Nanobody mutations against a CdiI immunity protein

The target was a CdiI immunity protein domain-containing protein from Paracoccaceae.

Target sequence: MNRAEYEKQMISAAILVFMGYLSHESRLCPALLEDHVDAETGEVFPHGWMARVTDAFCAGRLNQTERDTLLHEAEKHLKPEDDSLSNLIAVSFVENLPPPQEQGYKLIAGYPALLRQYAIVFGTR

Starting nanobody, numbered sequentially along the chain: QVQLVESGGGLVQAGGSLRLSCAASGRTKSIYDIGWFRQAPGKEREIVGAIRWAAGRTYYADSVRGRVTISRDYAQNTVYLQMNSLKPEDTAVYYCAAKGYQPNGYRLSLKPYDYWGQGTQVTVSS

Every structure and outcome described here was computed, and none was measured.

The first mutant was Arg27Tyr/Arg57Gly, and its predicted effect on binding, judged against the starting design, was a reduction. Arg27 in CDR1 had formed a salt bridge with target Glu43, while Arg57 in CDR2 had paired with target Glu102 and rested on Pro98. The mutant could not be placed reliably, perhaps because these acidic residues had lost their partners. The starting sequence remained the working design.

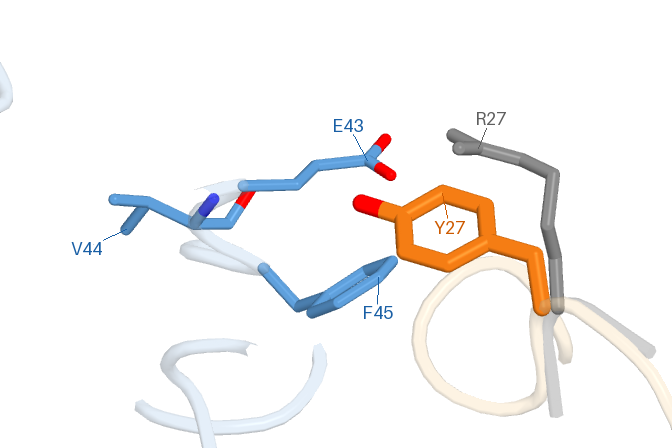
Arg27Tyr is overlaid on the earlier pose near target Glu43, Val44 and Phe45, with the old side chain gray, the new one orange and target residues blue. Here and below, any dashes link polar atoms that lie close in one sampled model; only those that persist from model to model count as bonds in the text.

For binding to the target, Ser30Asn/Tyr101Arg was predicted to be harmful. Ser30 in CDR1 had only grazed target Phe45, whereas Tyr101 in CDR3 had lain against target His47 and Val91. No dependable pose emerged. Exchanging the ring for a charged chain seemed the likelier cause, although neither mutation was tested alone.

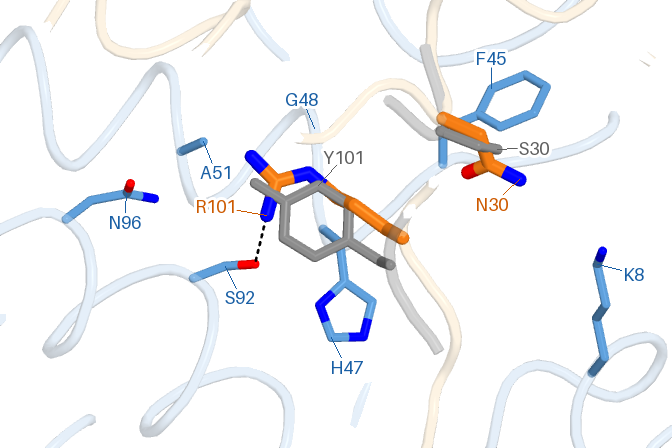
Ser30Asn/Tyr101Arg is shown with target residues including Phe45, His47 and Asn96.

After Gly100Glu, the binder was expected to hold the target about as tightly as the working design did. Neither residue at this CDR3 position made lasting contact, which may explain the tolerance, although the backbone of binder Ser109 lost its hydrogen bond to target Glu95. The mutation was not kept.

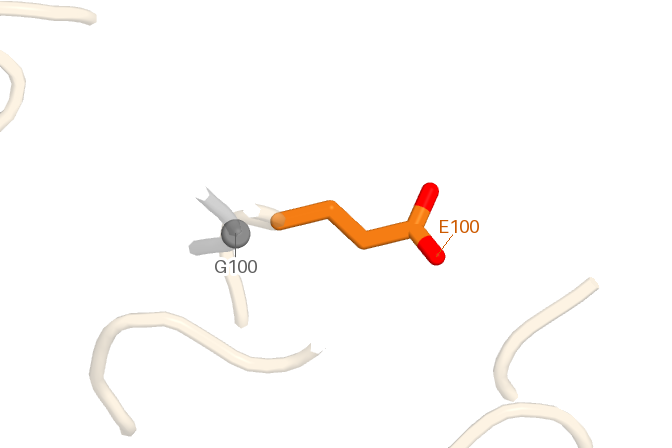
Gly100Glu is shown with no target residue near enough to draw.

The Tyr101Lys mutant was predicted to perform far worse than the working design, and its placement was uncertain. Tested alone, this change suggested that a flexible, charged chain could not replace the broad aromatic face against target His47 and Val91.

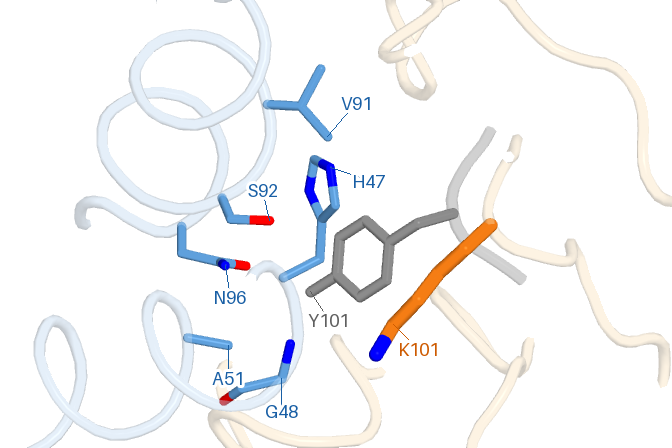
Tyr101Lys is shown with target residues including His47, Val91 and Ser92.

With Tyr32Phe/Ser109Trp in place, the target was engaged about as well as by the working design in the prediction. Tyr32 in CDR1 and the backbone of Ser109 in CDR3 had hydrogen-bonded to target Glu95, and both new rings leaned against it instead. Binder Tyr101 gained a hydrogen bond to target Asn96, while binder Gly105 lost its bond to target Asn87. Gains and losses may have cancelled, and the pair was set aside.

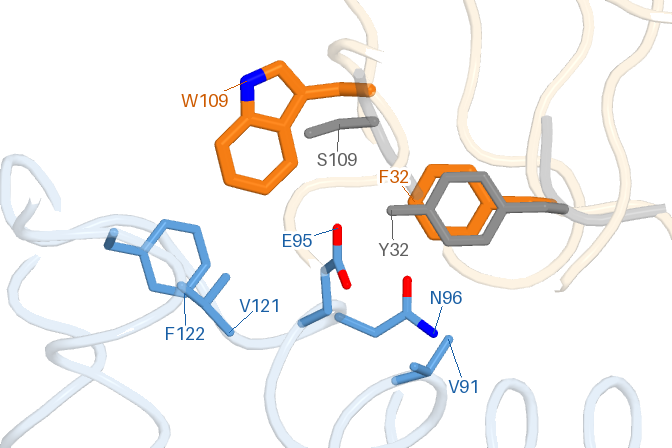
Tyr32Phe/Ser109Trp is shown with target residues including Glu95, Asn96 and Val121.

The Lys29Leu/Gly100Thr mutant performed far worse than the working design in the computation. Lys29 in CDR1 had donated a hydrogen bond to the backbone of target Asp35 and lain along Phe45, while Gly100 had no stable partner. Leucine cannot make that side-chain bond, a plausible cause, though there was no trustworthy pose to confirm it.

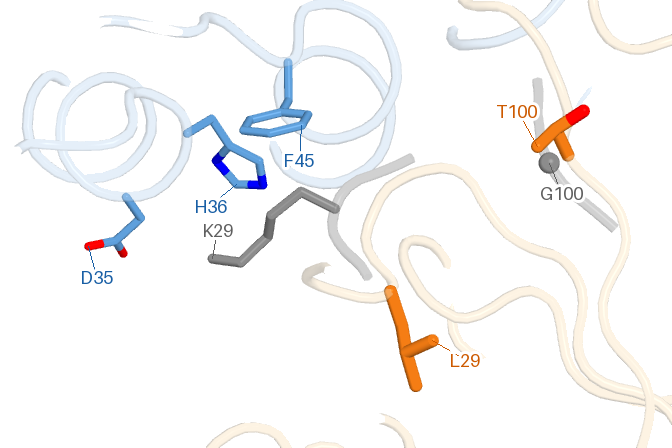
Lys29Leu/Gly100Thr is overlaid on the earlier pose near target Asp35, His36 and Phe45.

The effect of Lys29Tyr on predicted binding was a large reduction. The mutant found no convincing position on the target. A rigid ring apparently could not reproduce the way lysine ran past target Phe45 to offer its charged tip to the Asp35 backbone.

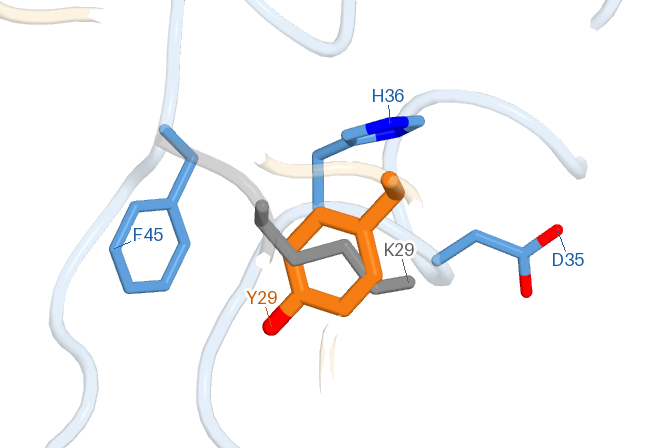
Lys29Tyr is shown with target Asp35, His36 and Phe45.

For modelled binding, Gly105His was inconsequential. This CDR3 position bonded to target Asn87 through its backbone, which histidine could still do. Binder Arg107 picked up contact with target Val121 without evident benefit, and glycine was retained.

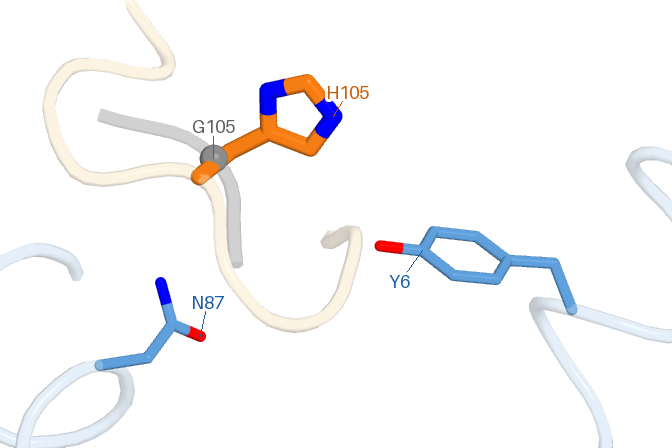
Gly105His is shown with target Tyr6 and Asn87.

After Lys29Asp/Arg52Leu, the binder was predicted to hold the target far more loosely than the working design did. Aspartate put a short acid where lysine had reached the backbone of target Asp35. Leucine removed the CDR2 arginine that had hydrogen-bonded to target Asn96 and the Glu95 backbone. Either loss could have mattered, and the complex could not be modelled with confidence.

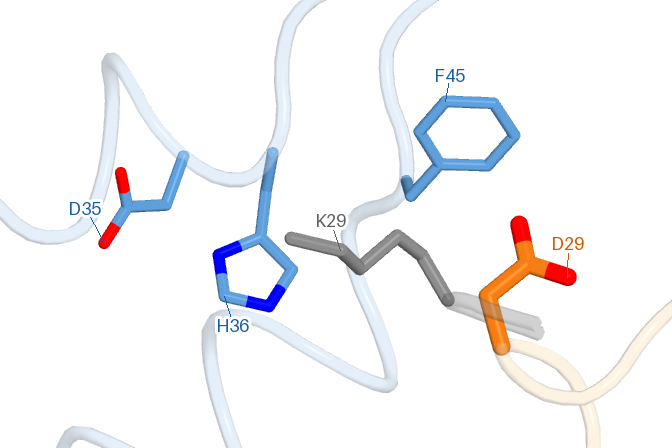
Lys29Asp is shown with target Asp35, His36 and Phe45.

The Lys29His/Leu108Ile mutant was computed to perform worse than the working design. Leu108 in CDR3 had touched target Val91 and bonded through its backbone to Glu95. Histidine probably lacked lysine's reach toward target Asp35, but without a settled pose the cost of isoleucine's different branching remained unknown.

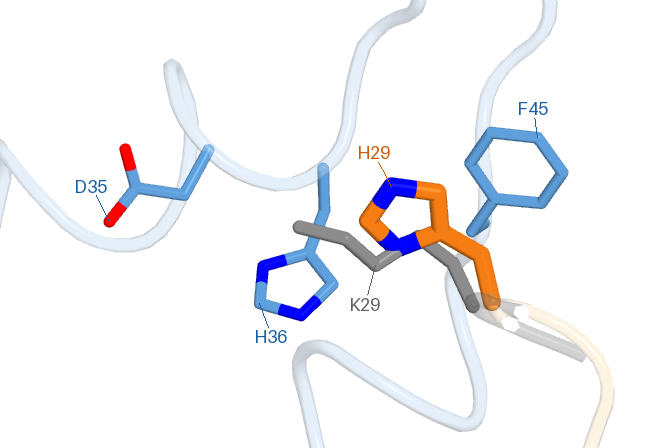
Lys29His is shown with target Asp35, His36 and Phe45.

With Tyr32Leu in place, predicted engagement of the target was better than with the working design. The hydrogen bond to target Glu95 gave way to nonpolar contact with His47. Elsewhere, binder Arg27 gained a salt bridge to target Glu7, binder Tyr101 met target Met10, and framework Arg72 no longer sat near the like charge of target Arg52. The benefit may have come from these wider adjustments. This mutant became the working design.

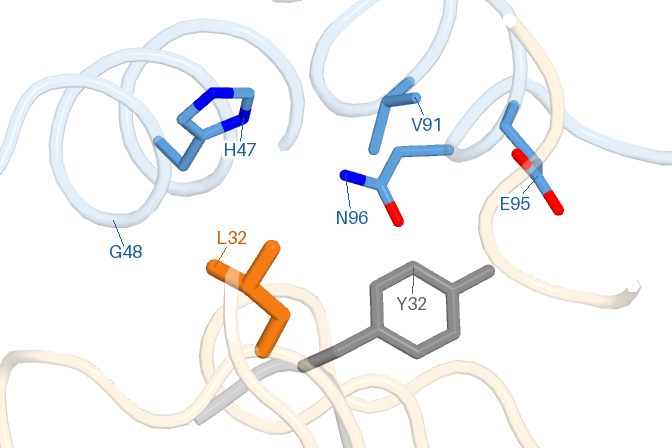
Tyr32Leu is shown with target residues including His47 and Glu95.

The Arg52Ile/Asn104Gly mutant performed worse than the new working design in the prediction. Binder Arg52 had by now formed a salt bridge with target Glu95 alongside its hydrogen bond to Asn96, whereas isoleucine merely rested on Asn96 in a shifted pose. Position 104 in CDR3 was peripheral before and after, so the lost polar contacts seemed the more probable cause.

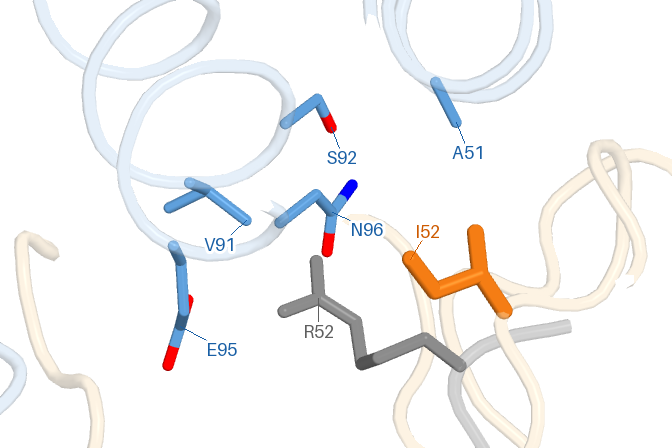
Arg52Ile is shown with target residues including Glu95 and Asn96.

The computed effect of Arg52Pro on binding was a reduction. Proline kept no regular contact with the target, and binder Tyr101 lost its hold on target Asn87. New packing by binder Ala54 and Ala55 did not compensate. This supported a role for arginine at target Glu95 and Asn96, although proline may also have distorted the loop.

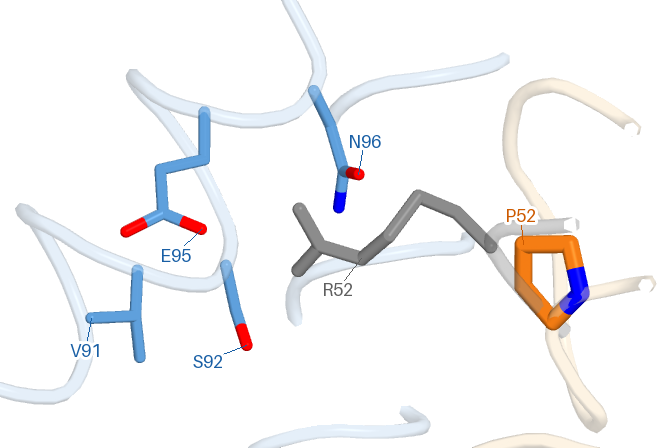
Arg52Pro is shown with target Val91, Ser92, Glu95 and Asn96.

For binding to the target, Leu32Tyr/Arg107Ser was predicted to be very harmful. Arg107 in CDR3 had lain against target Ile120 and Val121 and hydrogen-bonded to their backbones. The short serine bonded to target Glu95 instead, as did the restored Tyr32. The pose moved, and binder Arg72 again approached target Arg52. Undoing Tyr32Leu probably explained part of the drop, and losing arginine's reach the rest.

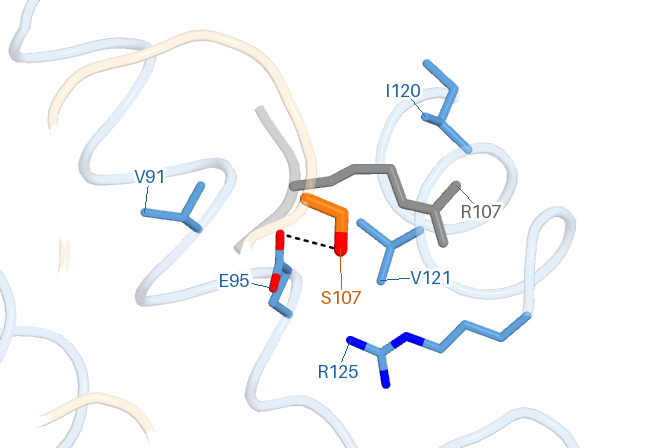
Arg107Ser is shown with target residues including Glu95, Ile120 and Val121.

After Asn104Glu, the binder was expected to hold on about as tightly as the working design did. Asparagine had only brushed target Asp82, and glutamate stayed at the fringe of Asp82 and Asn87, probably too little engaged for its charge to matter. The mutation was not carried forward.

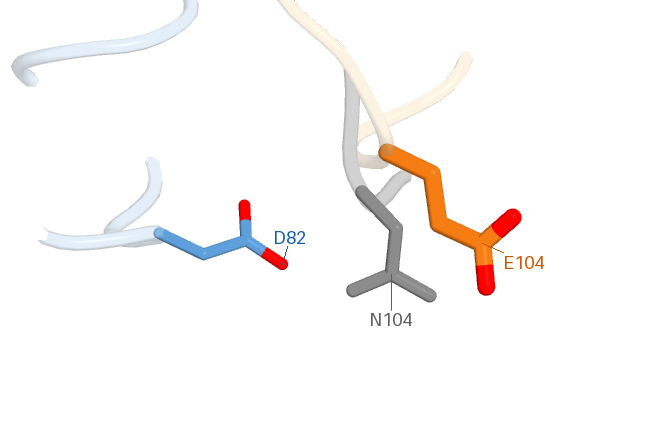
Asn104Glu is shown with target Asp82.

The Leu32Arg/Ala55Val mutant was predicted to perform better than the working design. Arg32 traded leucine's contact with target His47 for a salt bridge to Glu95. In CDR2, Ala55 had scarcely reached target Ala51, Asp55 and Asn96, while the larger valine settled against the latter two. The pose shifted, with binder Arg52 losing its salt bridge to target Glu95 and binder Arg57 bonding to the target Asn96 backbone. Charge pairing and fuller packing could each have helped, and both mutations entered the working design.

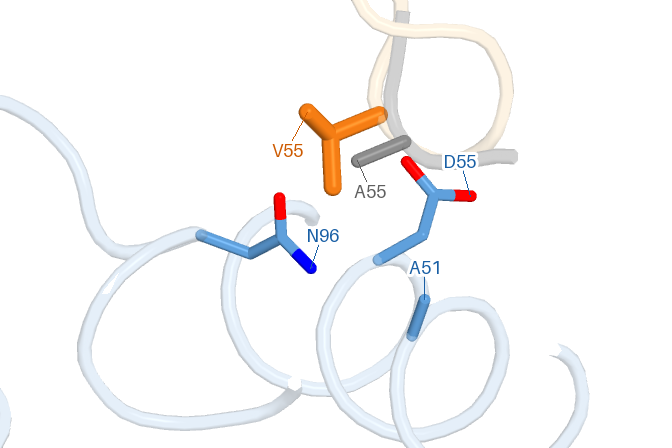
Ala55Val is shown with target Ala51, Asp55 and Asn96.

With Arg32Tyr/Leu108Tyr in place, modelled engagement of the target was better than with the working design. Tyr32 replaced the salt bridge to target Glu95 with a hydrogen bond. Leu108 had touched target Val121 and bonded through its backbone to Glu95, whereas Tyr108 lay on target Ile120 and hydrogen-bonded to Gln117. A ring with a polar tip plausibly suited that mixed helical surface, though its contribution was not isolated. Both mutations were kept.

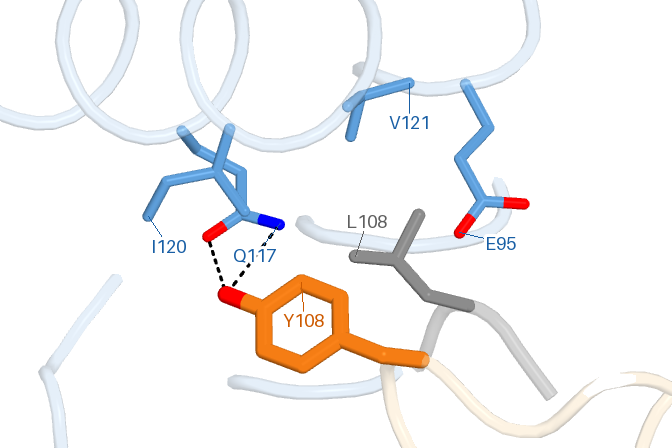
Leu108Tyr is shown with target Glu95, Gln117, Ile120 and Val121.

The Tyr101Lys/Tyr108Asn mutant performed far worse than the working design in the prediction. Lys101 still touched target His47 but no longer Val91, and the small Asn108 lost contact with target Gln117 and Ile120. Both changes removed aromatic packing, but Tyr101Lys had been very damaging alone, so the share due to position 108 was unclear.

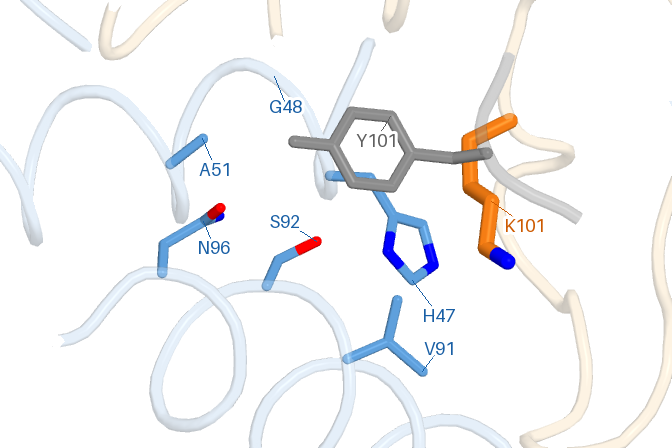
Tyr101Lys is shown with target residues including His47 and Val91.

The best design overall was the one produced by Arg32Tyr/Leu108Tyr. Since position 32 had returned to tyrosine, it differed from the start only by Ala55Val/Leu108Tyr. Its predicted binding was far better than that of the starting nanobody, and its interface was modelled with confidence.

Final sequence: QVQLVESGGGLVQAGGSLRLSCAASGRTKSIYDIGWFRQAPGKEREIVGAIRWAVGRTYYADSVRGRVTISRDYAQNTVYLQMNSLKPEDTAVYYCAAKGYQPNGYRYSLKPYDYWGQGTQVTVSS

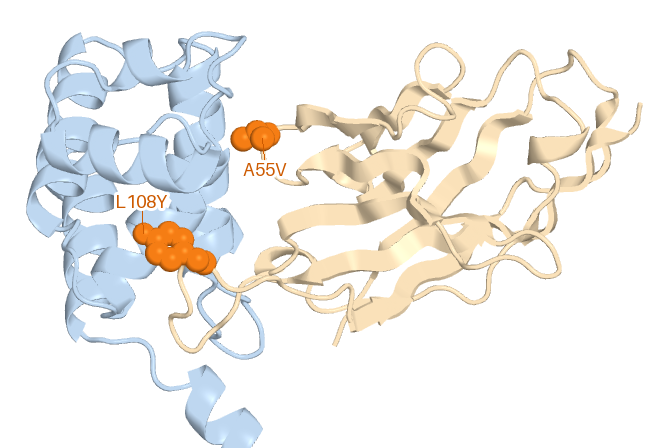
The final complex is shown with the target pale blue, the binder pale orange and the Ala55Val/Leu108Tyr side chains as orange spheres.

Taken together, the predictions favored long, basic binder side chains facing the target's acids and backbone carbonyls. The clearest cases were Lys29 at target Asp35 and Phe45, and Arg52 at target Glu95 and Asn96. Binder Arg27, Arg57 and Arg107 also appeared worth keeping, though each was changed only in a pair. In the final complex they reached target Glu43, the stretch from Asn96 to Pro99, and the region around Lys79, Glu81 and Asn87, respectively. The predictions also favored an aromatic Tyr101 against target His47 and Val91 and, in combination, a compact Val55 against target Asp55 and Asn96 with Tyr108 against target Gln117 and Ile120.

Binder position 32 accepted aromatic, aliphatic or basic residues depending on the accompanying mutations, and single changes at 100, 104 and 105 made little difference. The changes to avoid, as computed, were replacing Lys29, putting a basic chain in place of Tyr101, and exchanging the interface arginines for uncharged residues.